Biochemist: The target is citrate lyase holo-[acyl-carrier protein] synthase from Oenococcus.

Target sequence: MIMENIFSSGEKQQIADVLANKDDRAALQKQILEKHPEDCLLAVKLNIPGPIKNNSRLKSLFEKGIDQLEKELKLSNFKIIAVKSWDKGTGCENFYLIKNTAANVKKTAVSFEDKNDLGRLFDADVLTNKKGIISSLSRKQLKQNGRKCLICQRPAKECARSRRHTIKELQDRISEIYEESFQ

Starting minibinder: DFEEKLLGFSESALEDFVNFLYKTGKYKELNLTKEEEKLFIRLYRSFKKDFGDDDLEEFFKELK

The two are predicted to dock like this:
């Protein structure tokens, strides 16, 4: 099979589109957790570089990772109260309202993210309502290692801060993961 | 251009990049134009809405 660049189609996003979607996400997260202050919210999206954030192949890749995540959630016996899904130009996103501790849900989220190359493409964020303040639980708070770079063994933060890899290199790596995920 | 470079990051990487540069003051070393600085501050304010205990904890570690 000829390797294809999966970012070759779709509508280019701008920073304004990313910011508007981020505001929408924050509003949704707040709305849910104000109604359910004793629960936690698992917010899941692809965490990919470049202006193309969604197309048919990226949606298929997202759905493949979601199947993997939901298998992990079932194995952990989490009580999922509600699920909401977005499909926008800024990407696909799923939100899971879970009746469990943020620590337990975050451990599963980290396990999913670190399990294989497909999981490493995702951002599986865990949020709670702490006395009216919506906050995310970090890997550091669970004393877990930070995310690794998609291309090298360095911490992802180090590669991003130094801009070690080009968008093209990152997109090529993601296209390889796509091919591997679908044979 | 600066906006194109920002789009080169994934959202998670952009958040980390913007927070790191703002909180350490290093964004001043980027020689940003006035318009680029306005955009940078808007990004920081947007990502700040998602700040939780983790951000405060990291900030305090940098001060110690």
């Amino acid at each position: 099979m000829i390797m294809e660049n999966i970012f070759s189609s779709g509508e280019k996003q701008q920073i304004a589109d990313v910011l508007a979607n981020k505001d929408d996400r924050a509003a949704l997260q707040k709305q849910i957790l104000e109604k359910h202050p004793e629960d936690c919210l698992l917010a899941v999206k692809l965490n990919i570089p470049g202006p193309i954030k969604n197309n048919s192949r990226l949606k298929s890749l997202f759905e493949k990772g979601i199947d993997q995540l939901e298998k992990e959630l079932k194995l952990s016996n989490f009580k999922i109260i509600a699920v909401k899904s977005w499909d926008k130009g800024t990407g696909c996103e799923n939100f899971y309202l879970i009746k469990n501790t943020a620590a337990n849900v975050k451990k599963t989220a980290v396990s999913f993210e670190d399990k294989n190359d497909l999981g490493r493409l995702f951002d599986a964020d865990v949020l709670t309502n702490k006395k009216g303040i919506i906050s995310s639980l970090s890997r550091k708070q669970l004393k877990q290692n930070g995310r690794k770079c998609l291309i090298c063994q360095r911490p992802a933060k180090e590669c991003a801060r130094s801009r070690r890899h080009t968008i093209k290199e990152l997109q090529d790596r993601i296209s390889e993961i796509y091919e591997e995920s679908f044979q | 251009d600066f906006e194109e470079k920002l789009l080169g990051f994934s959202e998670s990487a952009l958040e980390d990049f913007v927070n790191f540069l703002y909180k350490t003051g290093k964004y001043k070393e980027l020689n940003l134009t006035k318009e680029e600085e306005k955009l940078f501050i808007r990004l920081y304010r947007s990502f700040k809405k998602d700040f939780g205990d983790d951000d405060l904890e990291e900030f305090f570690k940098e001060l110690k």

All structures and binding effects here are computed, not measured.

What happens with the binder mutations S10Q and E57D?

Structural biologist: Loop residue S10 hydrogen-bonds to target N47 and rests against N47 and I48; E57, in helix 5, has no steady contact. The pair is predicted to impair binding. Q10 bonds to N47's backbone and reaches target P49, while binder E11 loses target K45. The longer side chain may shift the loop, though neither mutation is isolated.

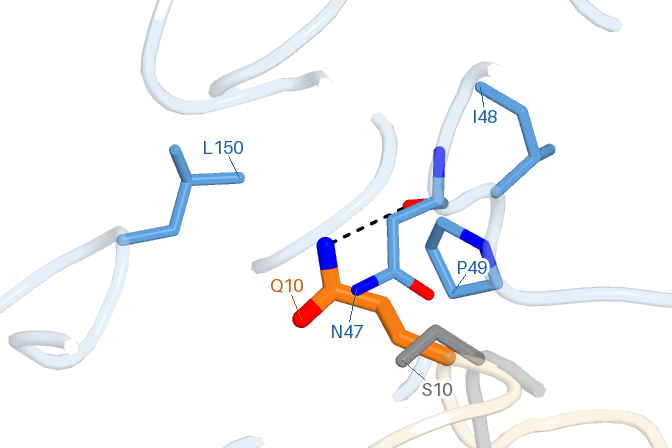
S10Q beside target N47, I48 and P49, with the old side chain gray, the new one orange and target residues blue. Throughout, dashed lines are the polar contacts of just the one model drawn; a bond that most other predictions lack is treated as absent in the text.

Biochemist: What about L14Y?

Structural biologist: L14, in helix 2, only grazes target I15. The variant is far inferior by the score. No reliable binding arrangement emerges, perhaps because tyrosine's bulk disturbs the binder's own packing.

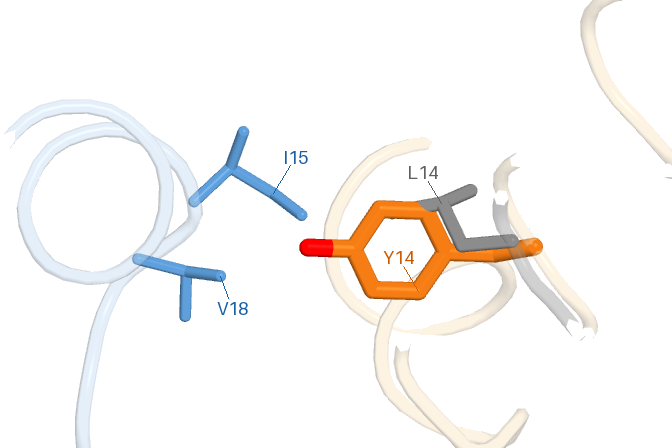
L14Y near target I15 and V18.

Biochemist: And L14P with D50Q?

Structural biologist: L14 brushes target I15, and loop residue D50 forms a salt bridge with target K22. This step is predicted to impair binding severely, leaving the binder's placement uncertain. Proline could break helix 2, and glutamine removes the bridging charge; either may contribute.

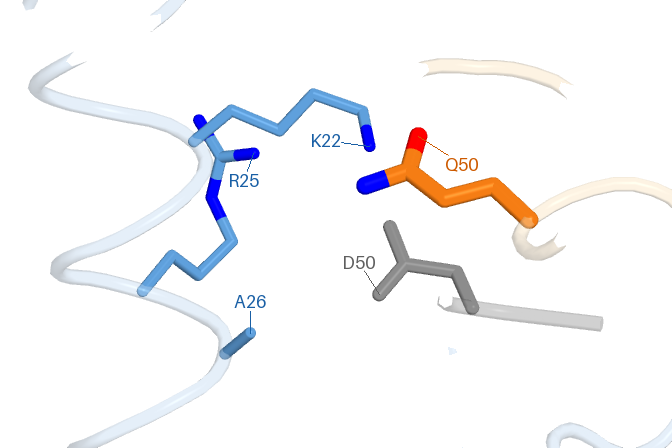
D50Q near target K22, R25 and A26.

Biochemist: How do D16N and F17A fare?

Structural biologist: In helix 2, D16 touches target K157 and pairs with R161, while F17 skims target A160 and R161. The result is inferior by the score. Neither replacement keeps a steady contact, so the lost charge, the lost ring or both probably matter.

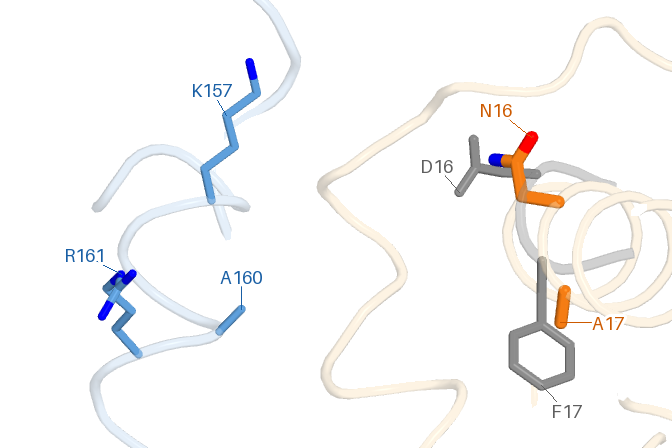
D16N and F17A facing target K157, A160 and R161.

Biochemist: What does S12D do?

Structural biologist: S12, in helix 2, hydrogen-bonds through its backbone to target N47. Aspartate is predicted to impair binding. It keeps that bond and adds another to N47, but sits near target D123, where repulsion between acids likely outweighs the gain.

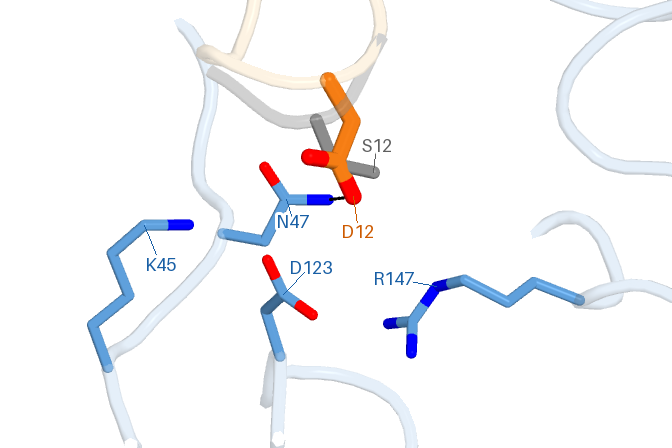
S12D among target K45, N47, D123 and R147.

Biochemist: Suppose L14E comes with L43K?

Structural biologist: L14 lightly contacts target I15, and L43, in helix 4, lies against target L19. By the score, this is far inferior to the parent sequence. The complex cannot be modelled confidently; charges may be costly where leucines provide nonpolar packing.

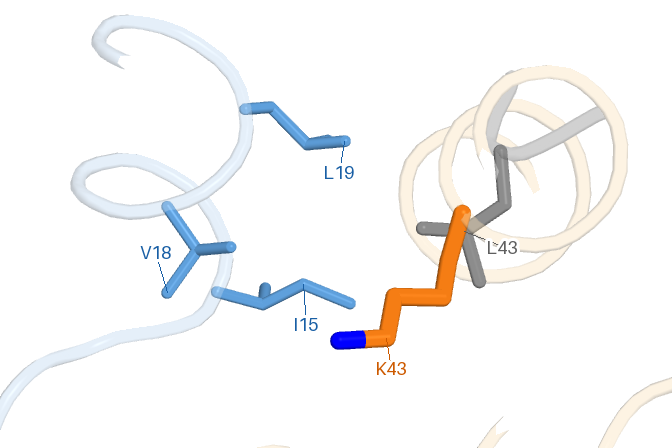
L43K beside target I15, V18 and L19.

Biochemist: And L14F alone?

Structural biologist: It replaces the same leucine at the edge of target I15, and is predicted to impair binding greatly. Again there is no dependable placement, suggesting that hydrophobicity without leucine's shape is insufficient.

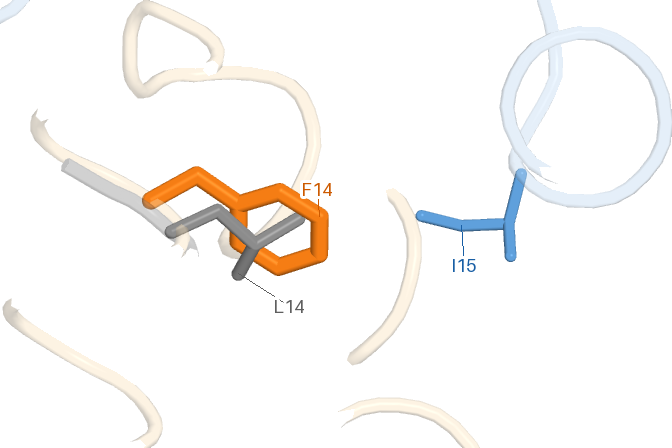
L14F near target I15.

Biochemist: What comes of S10M with E11D?

Structural biologist: S10 contacts target N47 and I48. E11, in helix 2, forms a salt bridge with target R25, touches K45 and makes a backbone bond to N47. The combination is inferior by the score. M10 reaches target P49, L150 and L170 but loses the N47 hydrogen bond, and the shorter D11 pairs with target K53 instead. The original polar network may be worth more than the added packing.

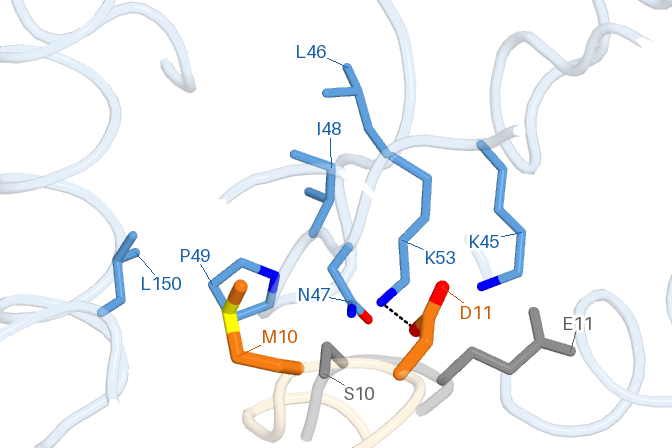
S10M and E11D with target K45, N47, P49, K53 and L150.

Biochemist: How about F9M?

Structural biologist: F9, in the loop, leans on target A160 and R163. This mutation is predicted to improve binding and enters the parent sequence. M9 keeps only R163, but binder D16 and F59 gain packing against target R161, and binder D55 forms a salt bridge with target K140. Flexible methionine may let the surrounding helices settle closer.

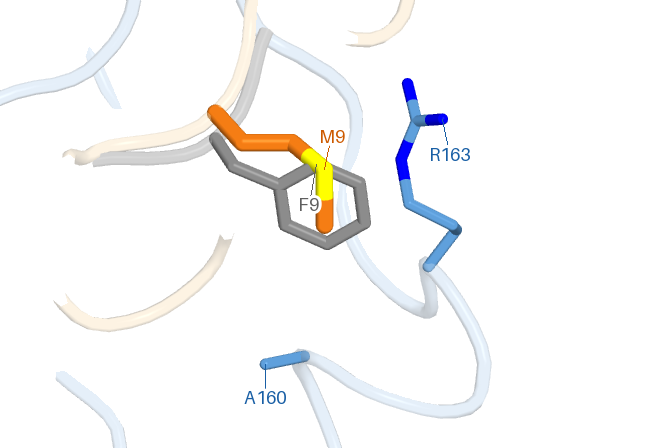
F9M beside target A160 and R163.

Biochemist: What does L14F do in that background?

Structural biologist: L14 still has only marginal contact with target I15. The variant is far inferior by the score. F14 now rests on target V18, while binder E62 loses target R161. Those changes hardly explain so large an effect; strained internal packing is plausible.

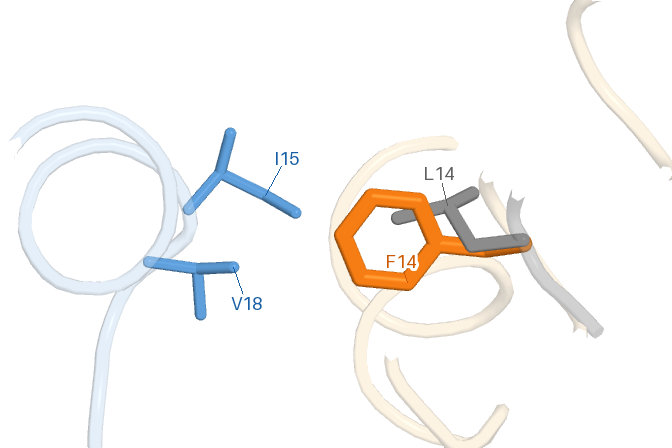
L14F with target I15 and V18.

Biochemist: And F47L?

Structural biologist: F47, in helix 4, lies against target K22. Leucine is predicted to impair binding. It touches both K22 and target L19, but binder L7 and D16 lose packing with target Q13 and R161, respectively. The ring may seat the binder more favorably.

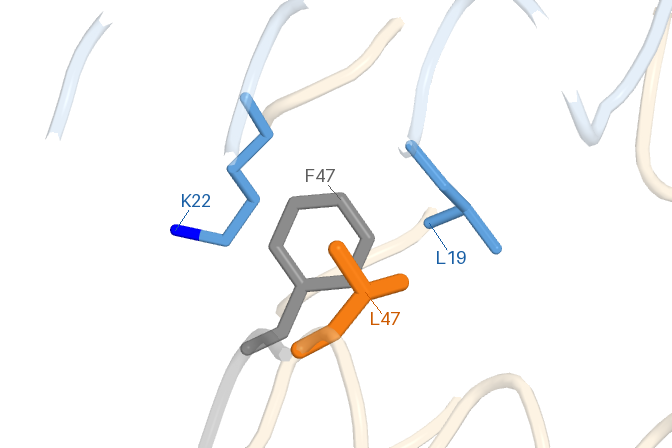
F47L beside target L19 and K22.

Biochemist: What follows from L7I with D16E?

Structural biologist: L7, in helix 1, contacts target Q13, Q14, I15 and P51, with a backbone bond to G50. D16 touches target K157 and R161, forming a salt bridge with the latter. The pair is superior by the score, and both join the parent sequence. I7 keeps its packing partners while its backbone bonds to target K53. E16 keeps its bridge and adds target A160, although binder S10 and E11 lose hydrogen bonds to target N47. Isoleucine's branching or glutamate's reach may help; their contributions cannot be separated.

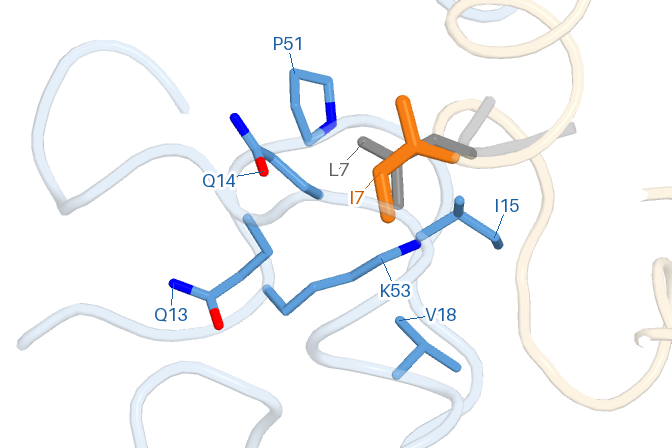
L7I among target Q13, Q14, I15, P51 and K53.

Biochemist: What about E58D and F59Y?

Structural biologist: In helix 5, E58 has no stable target partner, and F59 just brushes target R161. Predicted binding is essentially unchanged, so the parent sequence stays. Y59 settles against R161 and D58 grazes it, apparently adding little.

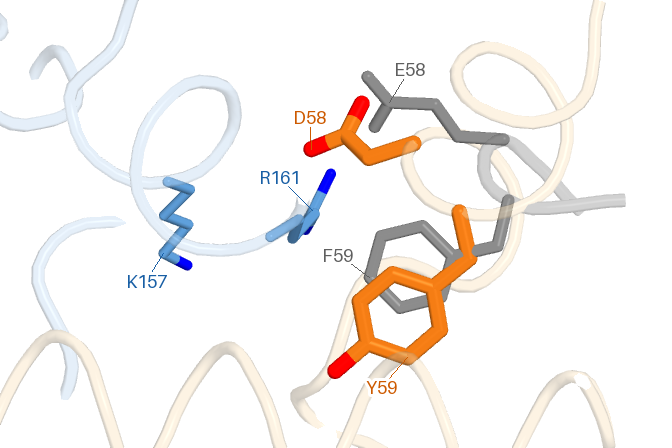
E58D and F59Y near target K157 and R161.

Biochemist: And L43A with E62I?

Structural biologist: L43 contacts target I15 and L19; E62, in helix 5, skims target R161. This step is about level by the score and is not kept. A43 retains only L19, and I62 remains marginal. New contacts, including binder A13 with target A160 and binder F47 with target L19, may compensate.

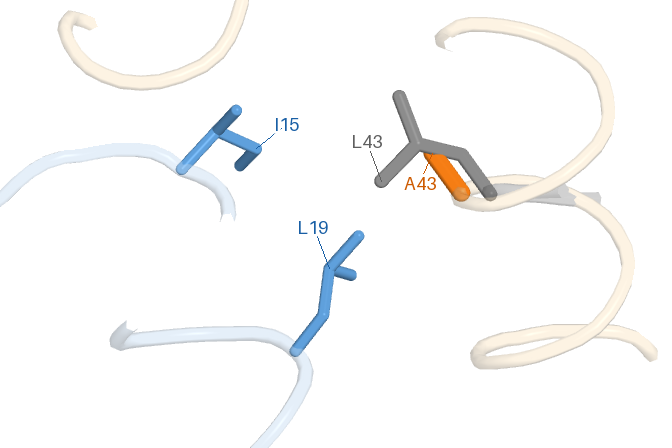
L43A beside target I15 and L19.

Biochemist: How does S46V compare?

Structural biologist: S46, in helix 4, makes a backbone hydrogen bond to target K22. The mutation is predicted to be roughly neutral and is not carried forward. Valine exchanges that bond for packing against target L19 and K22, possibly an even trade.

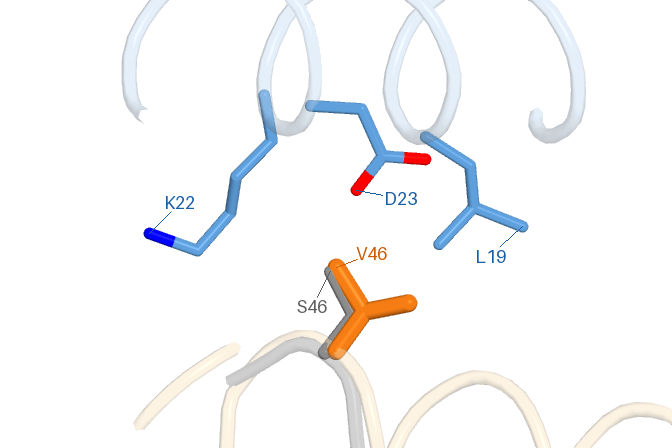
S46V near target L19, K22 and D23.

Biochemist: And F59Y by itself?

Structural biologist: F59 has only glancing contact with target R161. The variant is comparable by the score, leaving the parent sequence in place. Y59 and binder E62 both meet R161, but binder K49 approaches target K157, and repulsion might offset the gain.

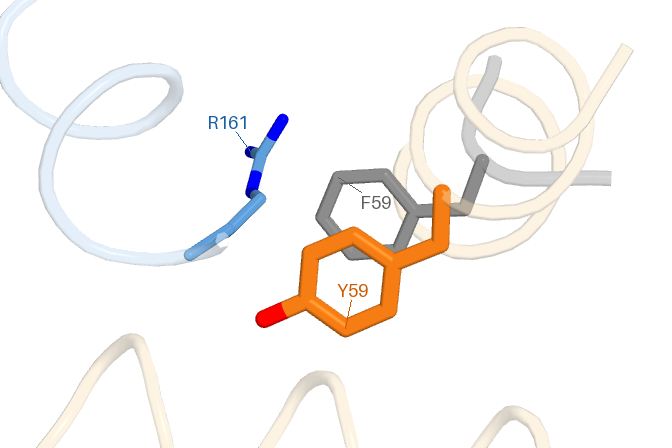
F59Y beside target R161.

Biochemist: Which design comes out best overall?

Structural biologist: The one carrying L7I, F9M and D16E. It is far superior to the start by the score, with a confidently predicted interface.

Final sequence: DFEEKLIGMSESALEEFVNFLYKTGKYKELNLTKEEEKLFIRLYRSFKKDFGDDDLEEFFKELK

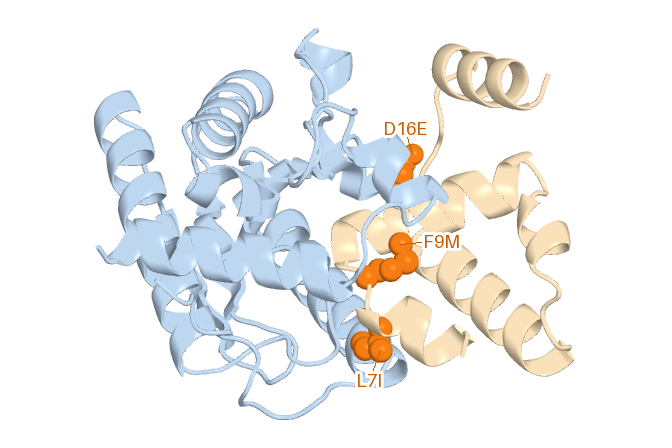
The whole final complex, with the target pale blue, the binder pale orange and side chains that differ from the start as orange spheres.

Biochemist: What does this target want from a binder?

Structural biologist: The predictions favor nonpolar side chains around target I15 and L19, supplied by binder L6, I7, L39 and L43, and acids facing the target's basic residues: binder E11 with R25, E16 with R161, and D54 and D55 with K140. They prefer methionine to phenylalanine at binder position 9, against target R163, but phenylalanine to leucine at 47, against target K22. Binder F17 and F20 lie against target R161, while the small S10 and S12 fit beside target N47. The preferences at binder positions 7, 10, 11, 16 and 17 rest on paired mutations, so they are less certain.

The changes at binder positions 46, 58, 59 and 62 make little predicted difference, and alanine at 43 is tolerated alongside E62I. The predictions argue against placing an acid near target D123, stripping the contacts around target R161 and, above all, replacing binder L14: it scarcely meets the target, yet every variant that alters it is predicted to impair binding severely.